# Shaping a nanobody against quinol monooxygenase YgiN

The target, YgiN from Bacillales: MLTIIAKMIAKEGKEEETFQVLKKLIKPTQEEDGNILYNLHRQPDNPKAFFFYEVWASEEAFQAHTQSEHILRYREKMSDLLDEREVYPLSKID

The starting nanobody: EVQLVESGGGLVEAGGSLRLSCVASGLTSSIKAYAWFRQVPGQEREFVSHIDTLGGWTYYADSVKGRFTISRDNAKNAMYLQMNELKPDDTAVYYCAAATTYRTKRGAQGLYAFWGQGTQVTVSS

The target site combines a helical patch, including Phe62, Thr66 and Arg75, with an acidic strand around Asp83 to Val87. The binder's CDR2 loop faces mainly the helices, while CDR3 pairs with the strand. Numbering is sequential along each chain, with no antibody scheme.

All structures and outcomes here are computed rather than measured, so real binding may differ.

## Leu54Met + Gly56Ile + Lys105Ser

Binder Leu54 touches target Phe62, Gln63 and Val87, Gly56 hydrogen-bonds to target Arg75, and Lys105 rests against target Glu84. What happens when all three change?

Prediction: The swaps are expected to hurt badly. The mutant cannot be placed reliably, so contacts cannot identify a culprit.

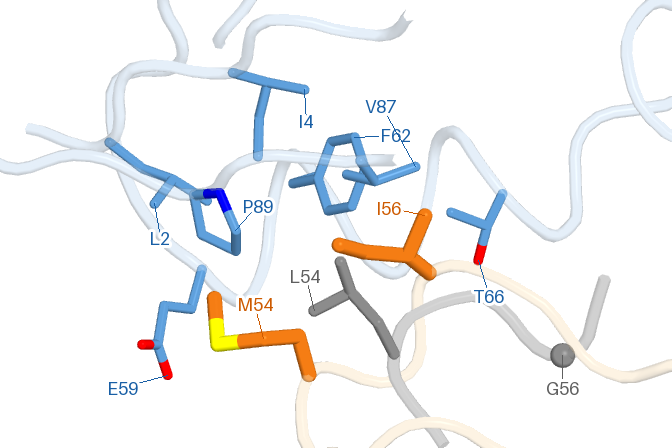
Leu54Met + Gly56Ile near target Phe62 and Val87, with old side chains gray, new ones orange and target residues blue. Dashes in these pictures mark polar contacts in a single prediction; a bond that most other predictions lack is treated as absent in the text.

## Arg103Pro + Lys105Ser

Binder Arg103 forms a salt bridge with target Glu84, which binder Lys105 also touches. How do proline and serine compare?

Prediction: They are predicted to be very damaging, leaving no convincing complex. Losing two positive charges beside an acidic strand may matter, as may proline's constrained backbone.

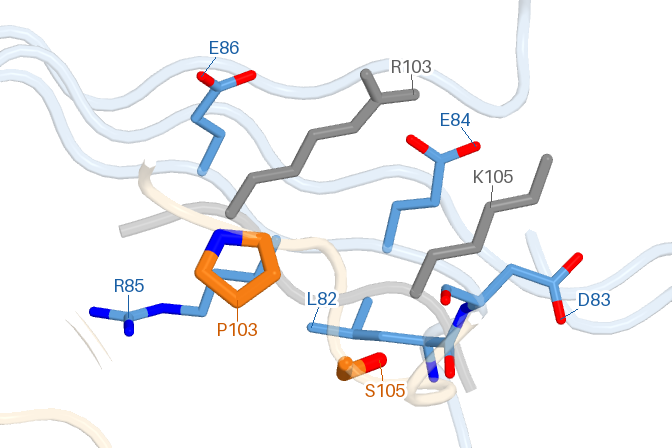
Arg103Pro + Lys105Ser overlaid on the earlier pose, beside target Glu84 and Glu86.

## Gly55Phe

Binder Gly55 only grazes target Thr66 and Arg75. What does an aromatic ring do here?

Prediction: It is expected to hurt. No dependable placement emerges, perhaps because the ring is too bulky.

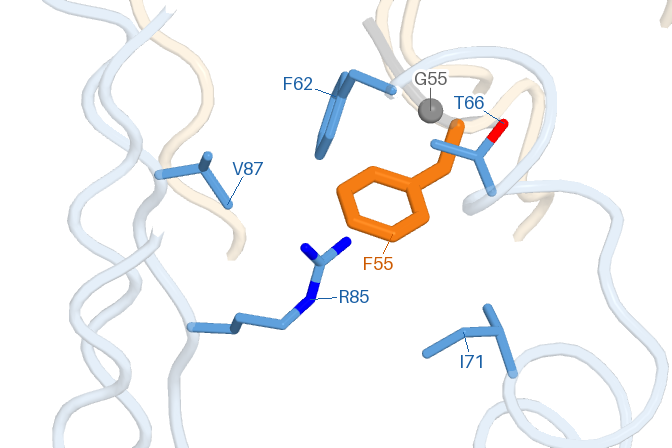
Gly55Phe near target Phe62, Thr66 and Ile71.

## Arg106Asp + Leu111Pro

Binder Arg106 hydrogen-bonds to target Ser79 and Asp83, close to target Lys11; binder Leu111 makes no lasting contact. What follows from a charge reversal plus a proline?

Prediction: The pair is predicted to be advantageous and is carried forward. Asp106 keeps the backbone bond to target Asp83. CDR2 gains contacts with target Thr66 and Gln67 while losing some with Gln63, Arg85 and Val87. Relieving repulsion from Lys11 plausibly helps, though neither swap is tested alone.

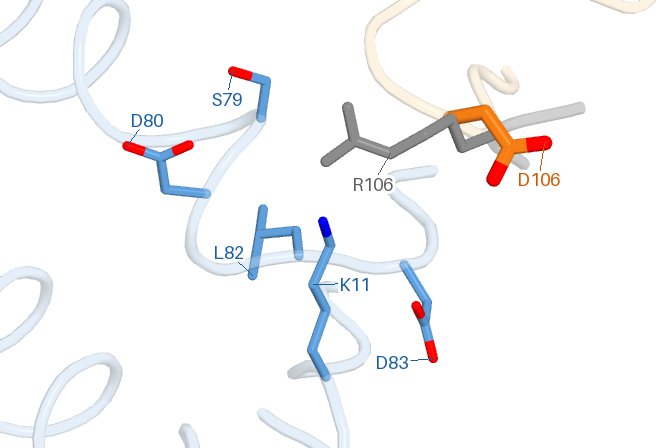
Arg106Asp near target Lys11 and Asp83.

## Arg103Lys

Binder Arg103 now lies against target Glu84 and Glu86. Does the kind of positive side chain matter?

Prediction: Lysine is predicted to be tolerated, without real gain, and is not kept. It forms a salt bridge with Glu84 and touches Glu86, suggesting that either cation serves.

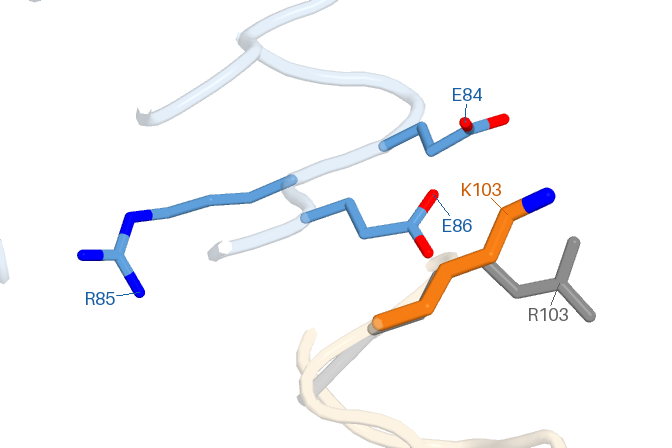
Arg103Lys beside target Glu84 and Glu86.

## Gly55His + Thr104Ile + Asp106Asn

These binder positions make backbone hydrogen bonds to target Thr66, Arg85 and Asp83, respectively. Do their side chains matter?

Prediction: The combination is predicted to be very harmful, with no trustworthy pose. Crowding or lost charge could be responsible, but the effects cannot be separated.

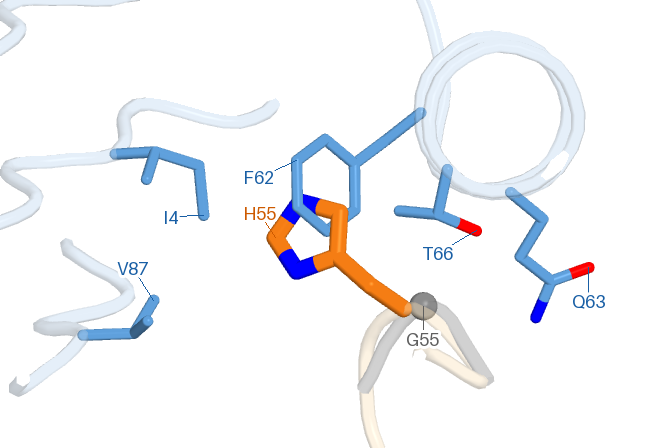
Gly55His overlaid on the earlier pose, near target Phe62 and Thr66.

## Gly55Ser

Binder Gly55 bonds through its backbone to target Thr66. How does serine fare?

Prediction: It is expected to help, giving the best design so far. Ser55 nestles against Thr66 and makes backbone bonds to it and target Gln67, while binder Trp57 gains a bond to Thr66. A small polar side chain seems to fit where phenylalanine does not.

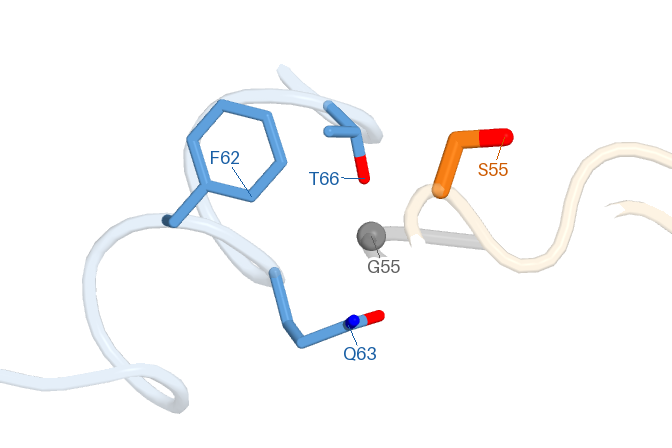
Gly55Ser near target Phe62, Gln63 and Thr66.

## Trp57Leu

Binder Trp57 presses against target Thr66, Ile71, Arg75, Met78 and Arg85, and hydrogen-bonds to Thr66's backbone. Can leucine stand in?

Prediction: The swap is predicted to be severely damaging, and the binder's placement becomes uncertain. Leucine is hydrophobic too, but probably cannot replace the indole's broad surface and hydrogen-bond donor.

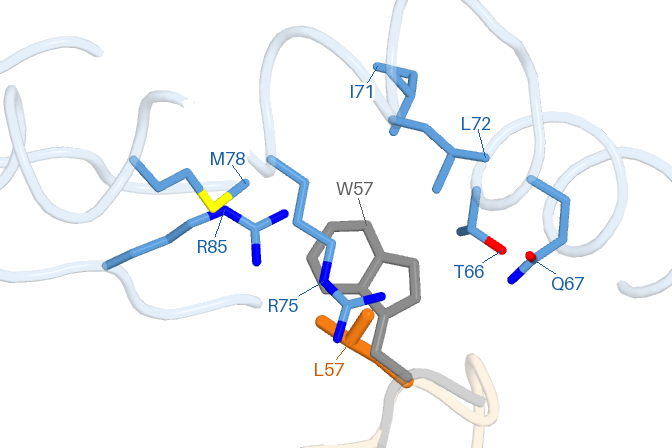
Trp57Leu overlaid on the earlier pose, among target Thr66, Ile71, Arg75 and Met78.

## Gly56Tyr + Thr101Ser + Tyr102Ser

Binder Gly56 now lacks a steady partner, Thr101 brushes target Glu86, and Tyr102 covers target Val87 and Pro89. What does this trio of swaps bring?

Prediction: It is expected to hurt greatly. Tyr56 reaches target Gln63, and the serines bond to target Glu86 and Val87. Losing Tyr102's packing and backbone pairing, along with several CDR2 contacts, may outweigh those gains.

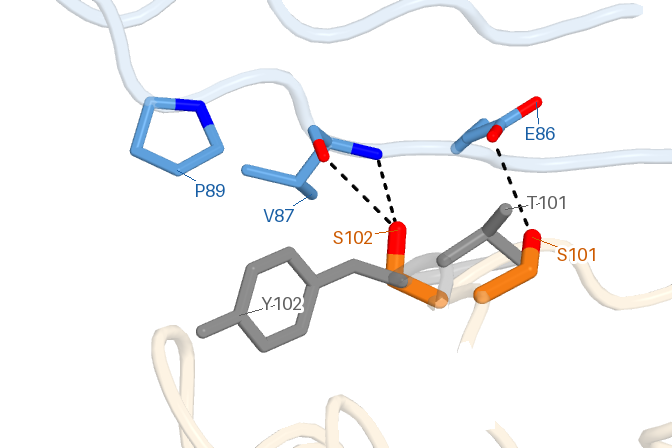
Thr101Ser + Tyr102Ser beside target Glu86, Val87 and Pro89.

## Asp52Trp + Ser55Gly

Binder Asp52 has no persistent contact now, while Ser55 engages target Thr66 and Gln67. What if one grows and the other shrinks?

Prediction: This is predicted to be very harmful. Trp52 meets target Val87, but position 55 keeps only its Thr66 bond, and binder Trp57 loses its own. Removing the serine likely explains part of the drop.

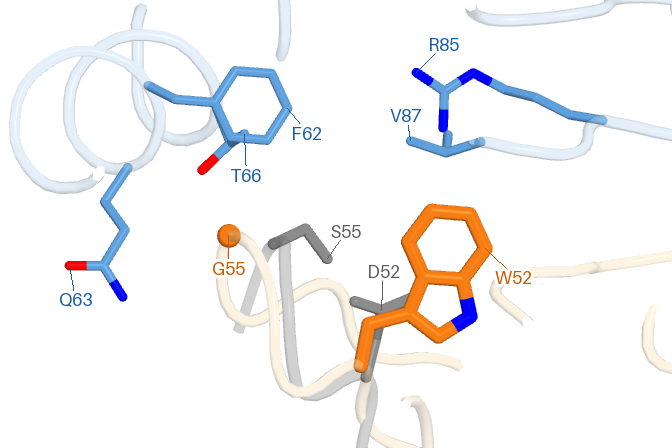
Asp52Trp + Ser55Gly near target Thr66, Arg85 and Val87.

## Tyr102Lys + Arg103Lys + Asp106Thr

Binder Tyr102 sits on target Val87 and Pro89, while Arg103 and Asp106 form salt bridges with target Glu84 and Lys11, respectively. How does the rewritten loop do?

Prediction: The swaps are expected to hurt severely, yielding no credible pose. Since Arg103Lys alone is tolerated, suspicion falls on the lost ring and negative charge.

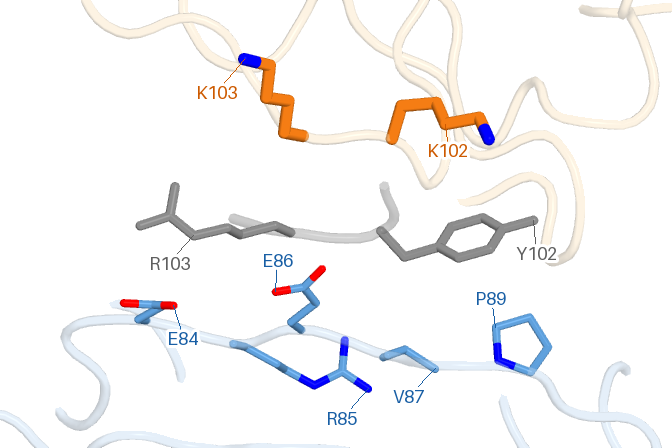
Tyr102Lys + Arg103Lys overlaid on the earlier pose, beside target Glu84, Val87 and Pro89.

## Ser55Gly + Asp106Arg

Binder Ser55 holds target Thr66 and Gln67, and Asp106 pairs with target Lys11. What if both revert to their starting residues?

Prediction: Reversion is predicted to be highly damaging. Backbone bonds to target Thr66 and Asp83 survive, but the serine's packing and the salt bridge vanish. Both losses probably contribute.

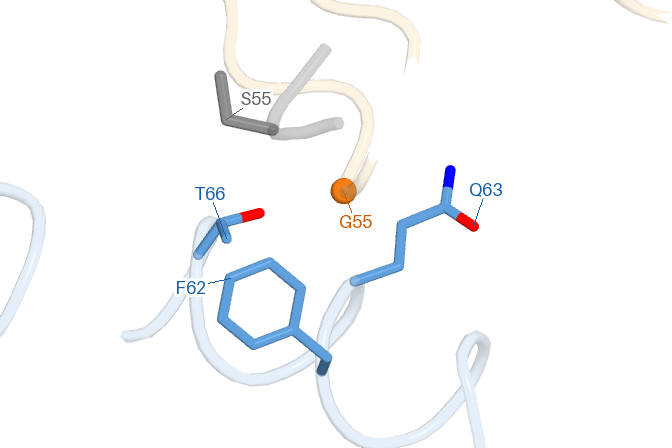
Ser55Gly near target Phe62, Gln63 and Thr66.

## Thr104Val + Asp106Arg

Binder Thr104 pairs backbones with target Arg85, and Asp106 attracts target Lys11. What comes of removing a hydroxyl and reversing a charge?

Prediction: Together they are predicted to be very harmful, and no reliable complex appears. Renewed repulsion from Lys11 is plausible; valine's share is unknown.

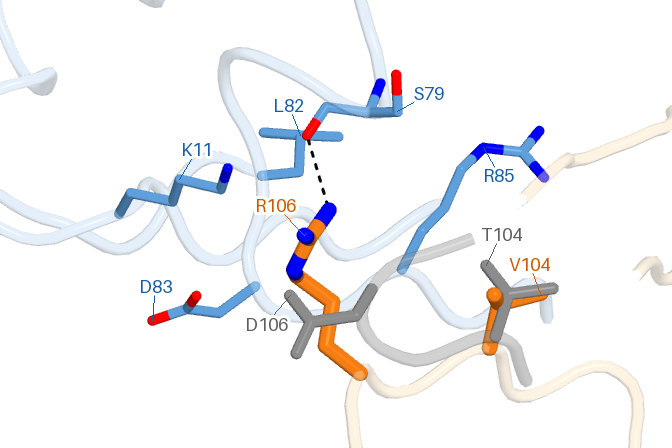
Thr104Val + Asp106Arg near target Lys11, Asp83 and Arg85.

## Ser55Gln + Trp57Glu

Binder Ser55 and Trp57 both contact target Thr66, and the ring extends to target Ile71 and Met78. Do glutamine and glutamate suit this patch?

Prediction: They are expected to hurt greatly, leaving the pose unresolved. As with Trp57Leu, losing the indole is a likely cause.

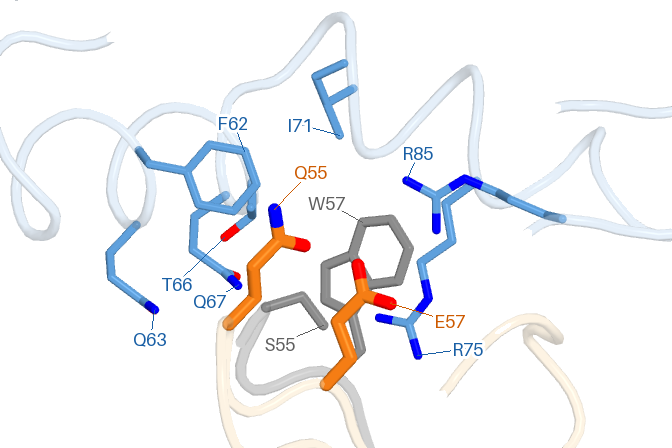
Ser55Gln + Trp57Glu overlaid on the earlier pose, near target Thr66, Ile71 and Arg75.

## Arg103Lys + Lys105Leu + Ala108Gly

Binder Arg103 bridges to target Glu84, Lys105 skims target Asp83 and Glu84, and binder Ala108 has no regular contact. What do these swaps do together?

Prediction: They are predicted to be helpful and are kept. Lys103 preserves the salt bridge, Leu105 and Gly108 stay peripheral, and binder Asp106 loses its backbone bond to Asp83. The contacts do not explain the gain.

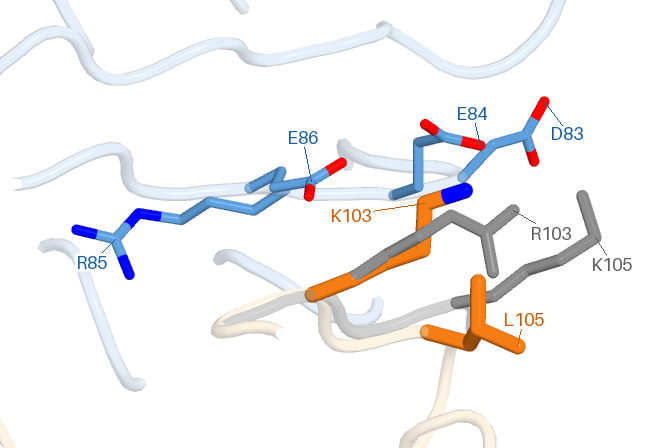
Arg103Lys + Lys105Leu beside target Asp83, Glu84 and Glu86.

## Thr100Glu

Binder Thr100 makes no consistent contact with the target. Does a glutamate here make a difference?

Prediction: It is predicted to be strongly damaging. Glu100 finds no partner either, yet binder Ser55, Trp57 and Tyr102 lose hydrogen bonds to the target. The effect seems indirect, perhaps through loop shape or repulsion from the acidic strand.

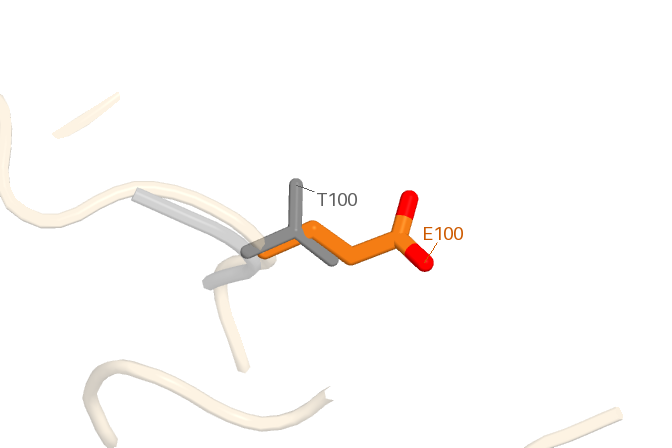
Thr100Glu, with no target residue close enough to draw.

## What this target wants

The best design overall carries Gly55Ser + Arg103Lys + Lys105Leu + Arg106Asp + Ala108Gly + Leu111Pro. It is predicted to be far better than the start, with moderate confidence in its interface.

Its sequence: EVQLVESGGGLVEAGGSLRLSCVASGLTSSIKAYAWFRQVPGQEREFVSHIDTLSGWTYYADSVKGRFTISRDNAKNAMYLQMNELKPDDTAVYYCAAATTYKTLDGGQGPYAFWGQGTQVTVSS

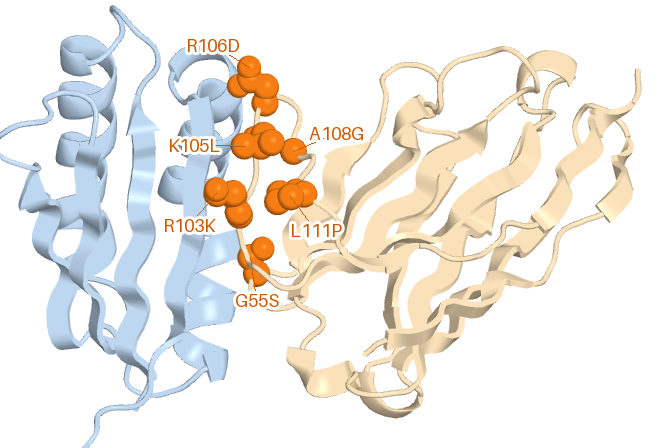
The final complex, with the target pale blue, the binder pale orange and changed side chains as orange spheres.

Against the target's helices, the predictions favor tryptophan at binder position 57 and a small serine at 55, both engaging target Thr66. Binder Leu54 and Thr58 add contacts with target Phe62 and Arg75.

Along the strand, they favor binder Tyr102 over target Val87 and Pro89, lysine or arginine at 103 beside target Glu84, Thr104 paired with target Arg85, and aspartate at 106 facing target Lys11. Most of this CDR3 evidence comes from combined swaps, so it is less certain.

The predictions argue against bulk at binder position 55, losing the rings at 57 or 102, restoring arginine at 106, and glutamate at 100.